Nanobody binding to a bacterial DUF5655 domain-containing protein

A tryptophan on a β-strand is the most distinctive residue of this site on a bacterial DUF5655 domain-containing protein. The site also offers hydrophobic side chains, several carboxylates, a pair of arginines and a loop containing proline and glycine.

Target sequence: MSGNGGATAEIESFIAEWAGDTEPMRQWFERFYLQLKELADVELQFAARPGVSYSMRPKHARQKDRDLFAIVDVIDDDPAARWLSVCFYEDMITDPDERGELIPGGLAGSDGYCFDMFEDDEKLAHYLMARIAEAAVSASR

Starting nanobody (VHH) sequence: QLQLVESGGGLVQAGGSMRLSCAASRNIANLVTGWHRQAPGKQRELVAKIRLDGTYYADSVKGRFTISRDNTKNTVYLQMNSLKVEDTAVYYCAALDLNEDELYWGQGTQVTVSS

This is the structural model for those sequences.
């Protein structure tokens, strides 16, 4: 089975070269990457801005008007203390635990419904994996 | 594009308190704003960040420092209580615009904590 195309080599290189004392954030970013890589008909783009952010941007092949269904950002303003921000279109997910916030412009110029993972938080990480799956299903329709 | 100016630094005795201010040249309500610090001979480290309702603090300052924001003044504050000599550093205000992938820094303000 062919893997998802696009920037997989670039993302894997970034994960492999991840420096500093932010290993839990690297591990969760890798988990989100693997989740997205395994989805059928999803292509990944990667926008690297060293010292600012590294942005993983999935798109489902059935999307016509939107160029992505999520953004998984590694925030790199302090490489020794990276953290993750995961954003969605609000209409593509639910937030039953009320963990997210609407951030104007937080989705590559569109309003984003965003979740910040500042620290190692396994419950939040699994909650976000569920939101990513939900957004992918929404994008496939 | 965005200018950040820190103020409020200076000399303080250990155990004392100090409040830093960071005035922005435009609205920052949607940005990730915060404070970093750099002690002599050390790497810059994150102290605190705030975006909307969410805050983050480095372990070394939790319970002692409080970050806050006044959107009507486009100003971010760092209230520092129970100061220790190891808090001595230049403190930098930072603002991150994730939409534009732009990171802005202030010029820094010196905080010196004497024993």
């Amino acid at each position: 089975m062919s893997g998802n195309g696009g920037a997989t080599a670039e993302i894997e290189s970034f994960i492999a070269e991840w420096a500093g004392d932010t290993e839990p954030m690297r591990q969760w970013f890798e988990r989100f990457y693997l989740q997205l890589k395994e989805l059928a008909d999803v292509e990944l783009q990667f926008a690297a801005r060293p010292g600012v952010s590294y942005s993983m941007r999935p798109k489902h092949a059935r999307q016509k008007d939107r160029d992505l269904f999520a953004i998984v950002d590694v925030i790199d303003d302090d490489p020794a203390a990276r953290w993750l921000s995961v954003c969605f279109y609000e209409d593509m997910i639910t937030d039953p635990d009320e963990r997210g916030e609407l951030i104007p412009g937080g989705l590559a110029g569109s309003d984003g419904y965003c979740f910040d993972m500042f620290e190692d938080d396994e419950k939040l990480a699994h909650y976000l994996m569920a939101r990513i799956a939900e957004a992918a299903v929404s994008a496939s329709r | 594009q965005l200018q950040l100016v820190e103020s409020g630094g200076g000399l303080v005795q250990a155990g004392g308190s100090m409040r830093l201010s960071c005035a922005a040249s435009r609205n920052i309500a949607n940005l990730v704003t915060g404070w970093h610090r750099q002690a002599p001979g050390k790497q810059r480290e994150l102290v605190a960040k705030i975006r909307l309702d969410g805050t983050y603090y480095a372990d070394s300052v939790k319970g002692r420092f409080t970050i806050s924001r006044d959107n009507t003044k486009n100003t971010v504050y760092l209230q520092m209580n129970s100061l220790k000599v190891e808090d001595t550093a230049v403190y930098y205000c930072a603002a991150l615009d994730l939409n534009e992938d732009e990171l802005y820094w202030g010029q820094g303000t010196q905080v010196t904590v004497s024993s």

Residues are numbered sequentially along each chain, not by an antibody scheme. All structures are predicted, and each outcome reflects a computed assessment of the interface rather than a measurement.

In the starting model, the tryptophan, target Trp83, lies against binder Val32 in CDR1 and Lys49 in CDR2, while CDR3 reaches target Arg49, Ile75 and Gly105. Each round makes replacements in the parent, the best design so far, and is compared with it.

(1) L52I, in CDR2, is disfavored by the calculation. Binder Leu52 rests against target Glu101 and Ile103, whereas the variant has no reliably modelled pose. Isoleucine is equal in size but branches closer to the backbone, so shape may matter here as well as hydrophobicity.

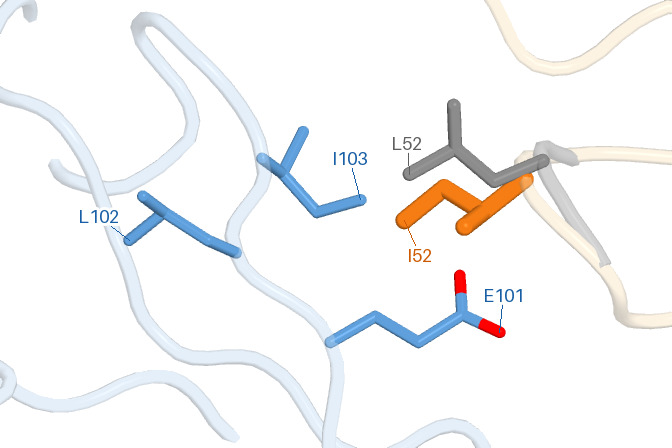
L52I laid onto the parent's pose, with the old side chain in gray, the new one in orange and target Glu101, Leu102 and Ile103 in blue. These views use one predicted model apiece and draw its polar contacts as dashes; only those that persist from model to model count as bonds in the text.

(2) R51Q, also in CDR2, is predicted to diminish binding. Binder Arg51 forms a salt bridge with target Asp116 and a hydrogen bond with Ser85, both on strands. The variant cannot be placed with confidence. Glutamine can still donate hydrogen bonds, which points to the missing positive charge as a likely cause.

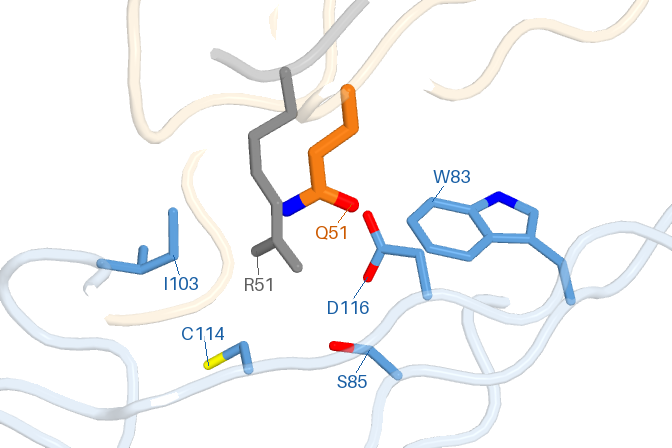
R51Q with target Trp83, Ser85 and Asp116.

(3) L52K is disfavored by the calculation. The leucine's contacts with target Glu101 and Ile103 give way to an uncertain pose. Although lysine could in principle pair with the glutamate, both replacements at this position suggest that leucine's particular nonpolar shape suits it better.

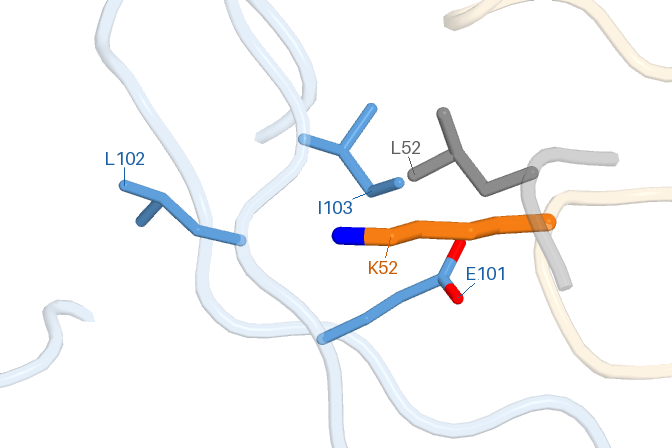
L52K beside target Glu101, Leu102 and Ile103.

(4) With R51D, binding is predicted to diminish. Aspartate puts a negative charge where the arginine pairs with target Asp116, and no dependable pose emerges. Loss of the salt bridge, perhaps compounded by repulsion between carboxylates, is a plausible reason.

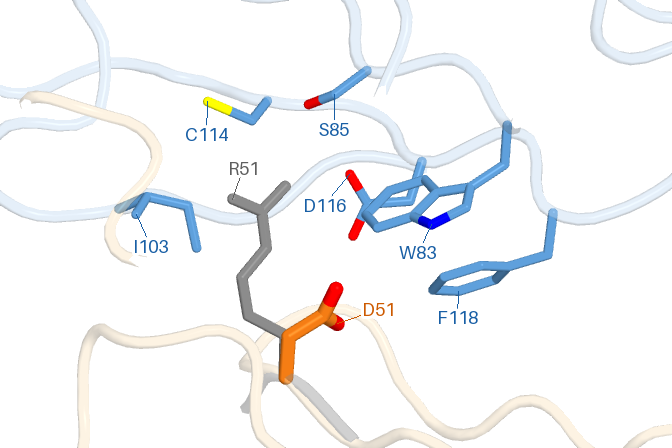
R51D laid onto the parent's pose, with target Trp83, Ser85, Asp116 and Phe118.

(5) Y56Q, in CDR2, is disfavored by the calculation. Binder Tyr56 lies against target Phe118, and the glutamine variant's placement is unresolved. A flexible amide is probably a poor substitute for a broad ring on this aromatic part of the target.

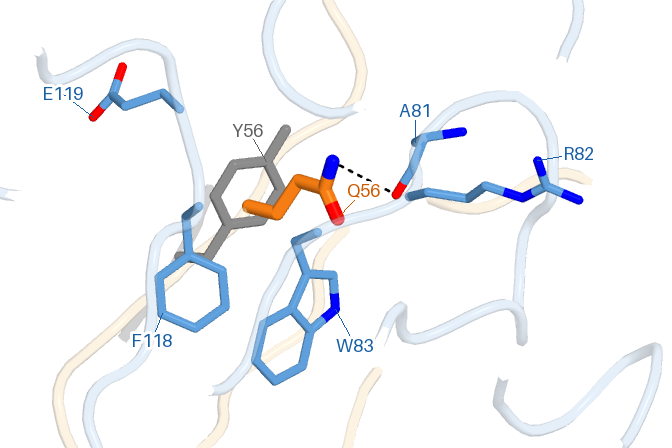
Y56Q near target Ala81, Trp83 and Phe118.

(6) R51T/D101Y, spanning CDR2 and CDR3, is predicted to diminish binding, so the starting design remains the parent. The pair removes the arginine that bridges to target Asp116, along with binder Asp101, which forms a salt bridge with target Arg49 and a hydrogen bond with Ser53. No trustworthy pose results, and this round alone cannot separate the two effects.

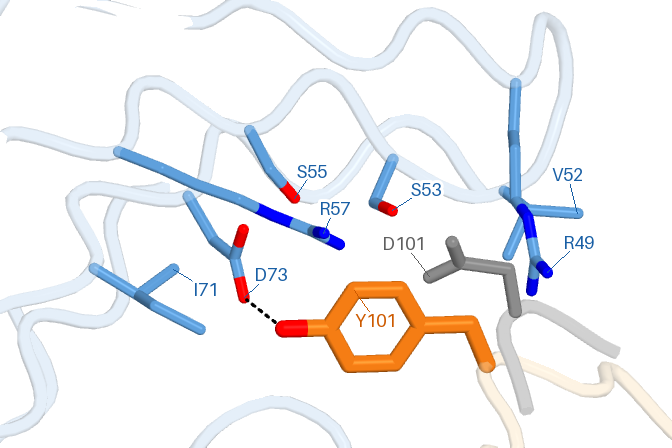
The D101Y replacement of R51T/D101Y, with target Arg49, Ser53 and Arg57.

(7) D101Y alone is predicted to boost binding and is carried forward. Binder Tyr101 gives up the salt bridge and the bond to target Ser53, but stays against Arg49 and gains a hydrogen bond to Arg57. Tyrosine may suit these target arginines because it offers both a flat packing surface and a hydroxyl at long reach. The result also implicates R51T in the loss in round 6.

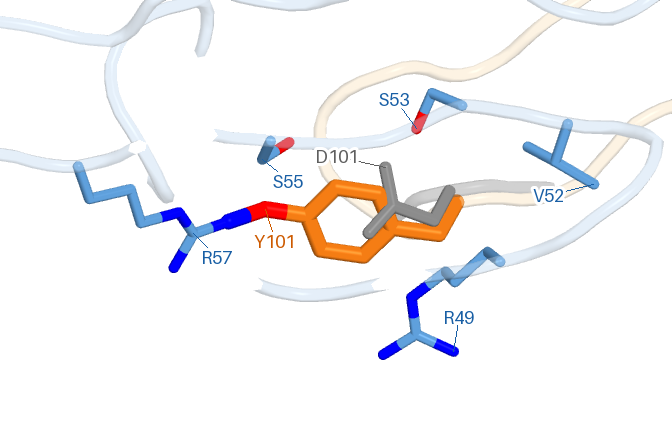
D101Y among target Arg49, Ser53, Ser55 and Arg57.

(8) L103T, in CDR3, is disfavored by the calculation. In the parent, binder Leu103 touches target Asp77, while threonine keeps no consistent contact with the target. The shorter side chain probably fails to span the gap.

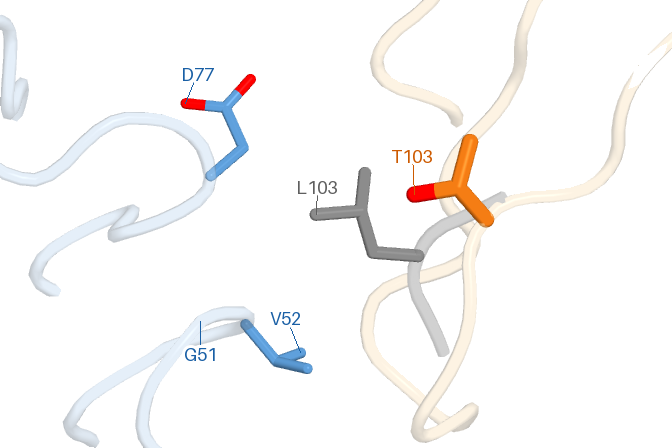
L103T with target Gly51, Val52 and Asp77.

(9) N30G, in CDR1, is favored by the calculation and enters the parent. Binder Asn30 only grazes target Ile103 and Pro104, and glycine retains just a marginal contact with Ile103. No new contact explains the gain, though the polar amide may be poorly matched to this nonpolar patch.

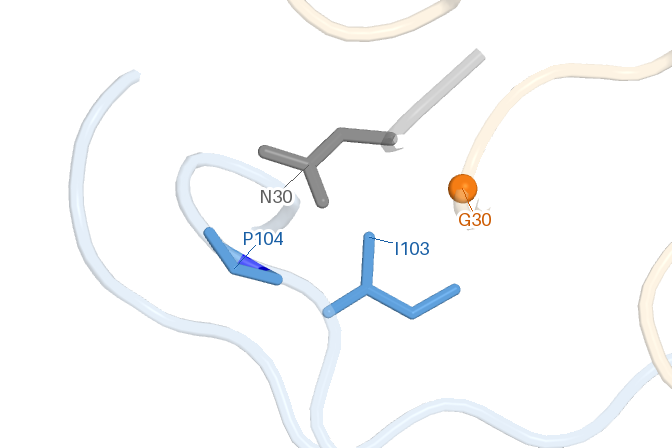
N30G beside target Ile103 and Pro104.

(10) R51F/Y101F is predicted to diminish binding greatly. The binder loses both the arginine that engages target Asp116 and Ser85 and the hydroxyl available for bonding to target Arg57, and its pose becomes uncertain. Phenylalanine can supply neither polar interaction, but the share due to each replacement is unknown.

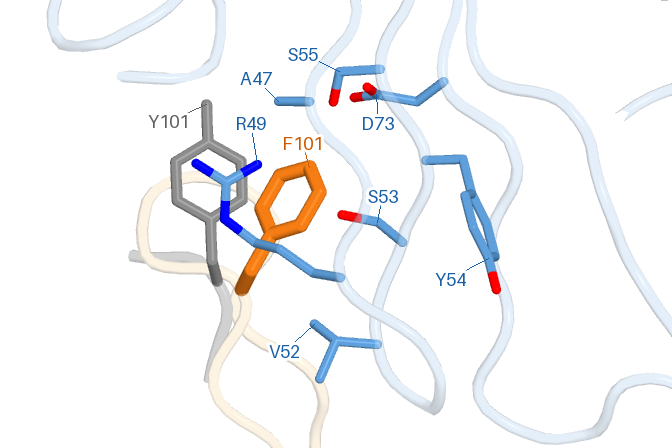
The Y101F replacement of R51F/Y101F, laid onto the parent's pose, with target Arg49, Ser53 and Ser55.

(11) L31M/D53G, in CDR1 and CDR2, is favored by the calculation, and both replacements are kept. Neither position holds a steady contact with the target before or after, so contacts do not account for the result. Binder Asp53 lies near target Glu101 in the starting model, which makes relief of charge repulsion conceivable, but neither replacement can be credited individually.

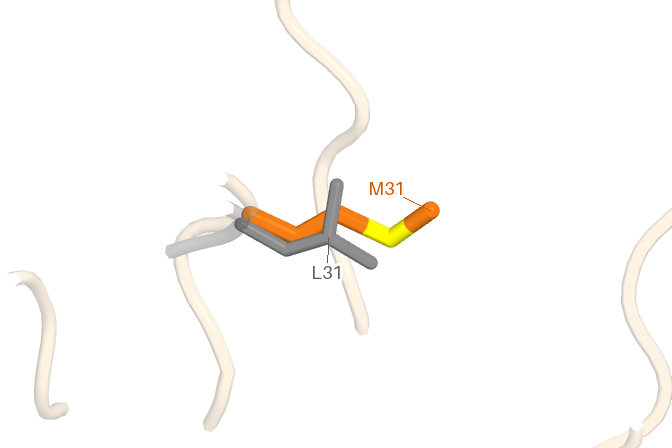
The L31M replacement of L31M/D53G, with no target residue near enough to be drawn.

(12) G54A, in CDR2, is strongly disfavored by the calculation. Binder Gly54 just brushes target Trp83 and Phe118, whereas alanine presses against Phe118. Elsewhere, binder Val32 trades target Ile75 for Trp83, and binder Lys49 loses its packing against Asp77 and its hydrogen bond to the Ala81 backbone. Binder Tyr56 and Leu103 gain contacts with target Phe118 and Asp77, respectively. Even a methyl group appears enough to shift the interface unfavorably.

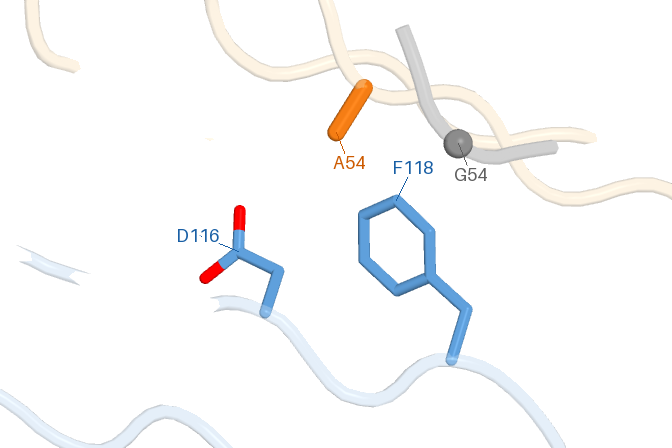
G54A with target Asp116 and Phe118.

(13) For G54M, binding is predicted to diminish sharply. Methionine reaches target Asp116 and Phe118, and binder Val32 again moves from Ile75 to Trp83. Binder Tyr56 shifts from target Trp83 to Phe118, Lys49 loses its packing against target Asp77, and Asn99 gains a hydrogen bond to the target Gly109 backbone. Both replacements at position 54 suggest that glycine's small size or backbone freedom lets CDR2 seat well, and that added contacts do not compensate.

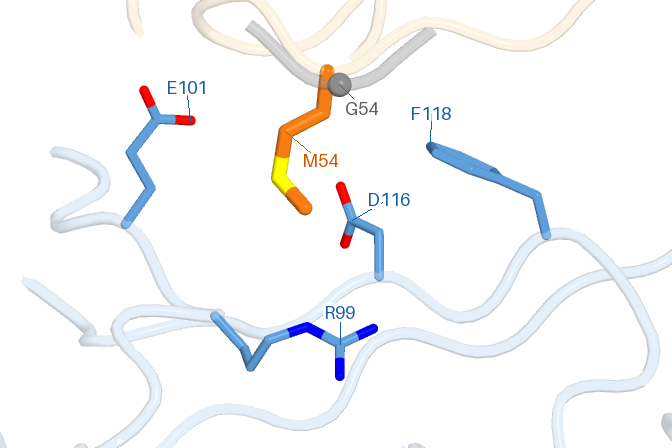
G54M, with the parent laid onto the variant's pose, near target Glu101, Asp116 and Phe118.

(14) R51K leaves predicted binding essentially unchanged, and the parent keeps arginine. Lysine preserves the salt bridge to target Asp116 and the contact with Trp83, lacks the hydrogen bond to Ser85, and adds packing against Ile75, Asp116 and Phe118. Binder Val32 gains target Trp83, binder Asn99 bonds to the Gly106 backbone, and binder Leu52 loses target Ile103. Set beside the glutamine, aspartate and threonine variants, this suggests that positive charge is the main requirement at position 51.

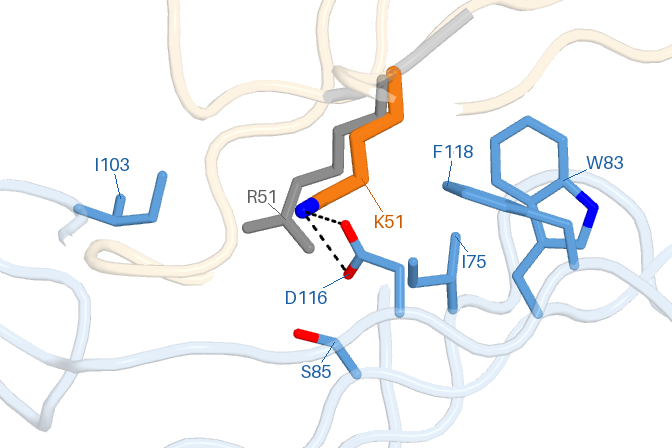
R51K among target Ile75, Trp83, Ser85, Asp116 and Phe118.

(15) G30Y is predicted to boost binding and is carried forward. Where glycine scarcely reaches target Ile103, tyrosine lies against both Ile103 and Pro104. Binder Val32 also gains target Trp83, while binder Arg51 gains Phe118 and loses its hydrogen bond to Ser85. Aromatic rings often pack well against proline, so the benefit in round 9 probably reflects removal of an ill-suited asparagine rather than a need for a small residue.

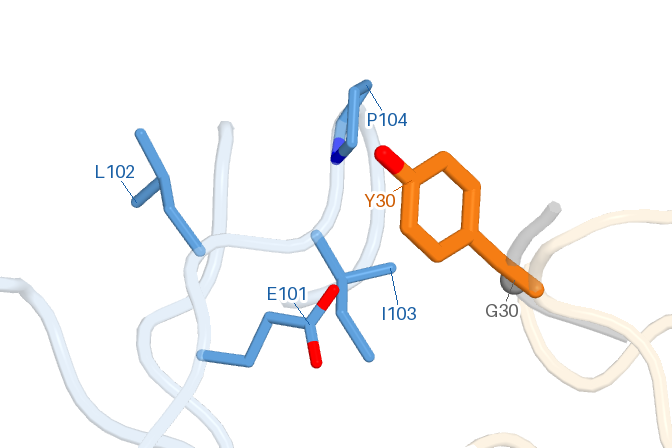
G30Y with target Glu101, Leu102, Ile103 and Pro104.

(16) L96K, in CDR3, is heavily disfavored by the calculation. Binder Leu96 sits against target Val52 and Asp77, and the lysine variant has no reliable placement. As in round 3, a neighboring carboxylate does not ensure that lysine fits. Lost nonpolar packing and the cost of partly burying a charge may outweigh any attraction.

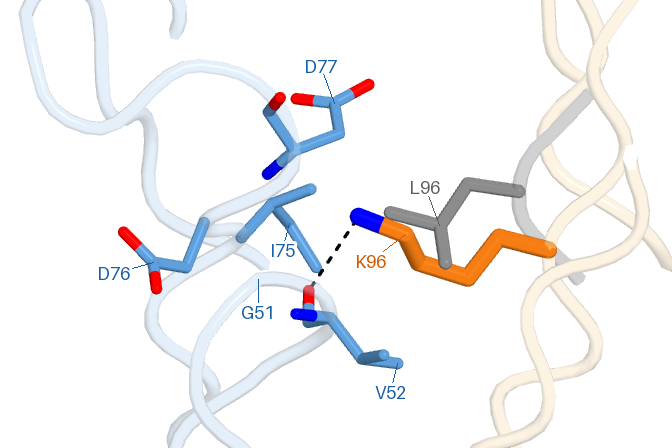
L96K near target Val52, Ile75 and Asp77.

(17) I50L, in CDR2, is neither favored nor disfavored to any clear degree, and the parent retains isoleucine. Both side chains make only glancing contact with target Trp83, which may explain the tolerance. Binder Arg51 loses its contact with target Phe118 at no evident cost.

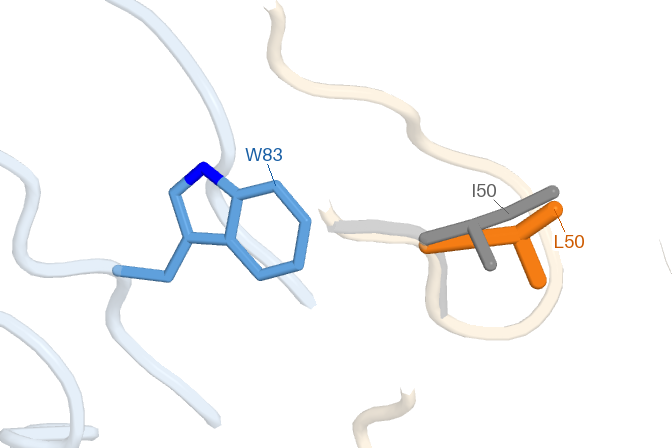
I50L beside target Trp83.

The best design overall comes from round 15. It carries N30Y/L31M/D53G/D101Y relative to the start, is strongly favored over it by the calculation, and has a confidently modelled interface.

Final sequence: QLQLVESGGGLVQAGGSMRLSCAASRNIAYMVTGWHRQAPGKQRELVAKIRLGGTYYADSVKGRFTISRDNTKNTVYLQMNSLKVEDTAVYYCAALDLNEYELYWGQGTQVTVSS

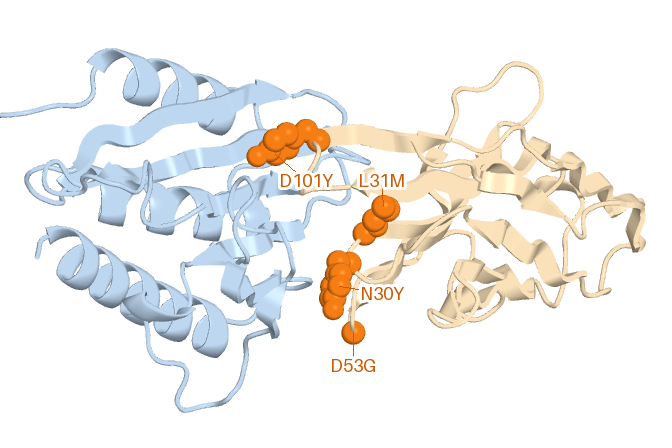
The whole final complex, with the target in pale blue, the binder in pale orange and the side chains that differ from the start as orange spheres.

Against this target, the predictions favor a binder that surrounds Trp83 and pairs with the nearby aspartates. Binder Val32, Lys49, Arg51 and Tyr56 all meet the tryptophan, with Lys49 bridging to target Asp77 and Arg51 to Asp116. Position 51 calls for a positive side chain, either arginine or lysine, while its hydrogen bond to target Ser85 appears dispensable. Tyrosine is the preferred residue among those tried at position 56, at position 30 against target Ile103 and Pro104, and at position 101 against target Arg49 and Arg57.

Leucine is favored at binder positions 52, 96 and 103, although the last is not among the final contacts, and glycine is favored at 54. Binder Met31 and Gly53 are supported only as a pair. Binder Val32, Leu46, Lys49, Leu98 and Asn99 contact the target in the model, but their preferences are untested. The predictions argue against a neutral or acidic residue at 51, an added side chain at 54, isoleucine at 52, threonine at 103, and exchanging a packed leucine for lysine merely because a target carboxylate is close.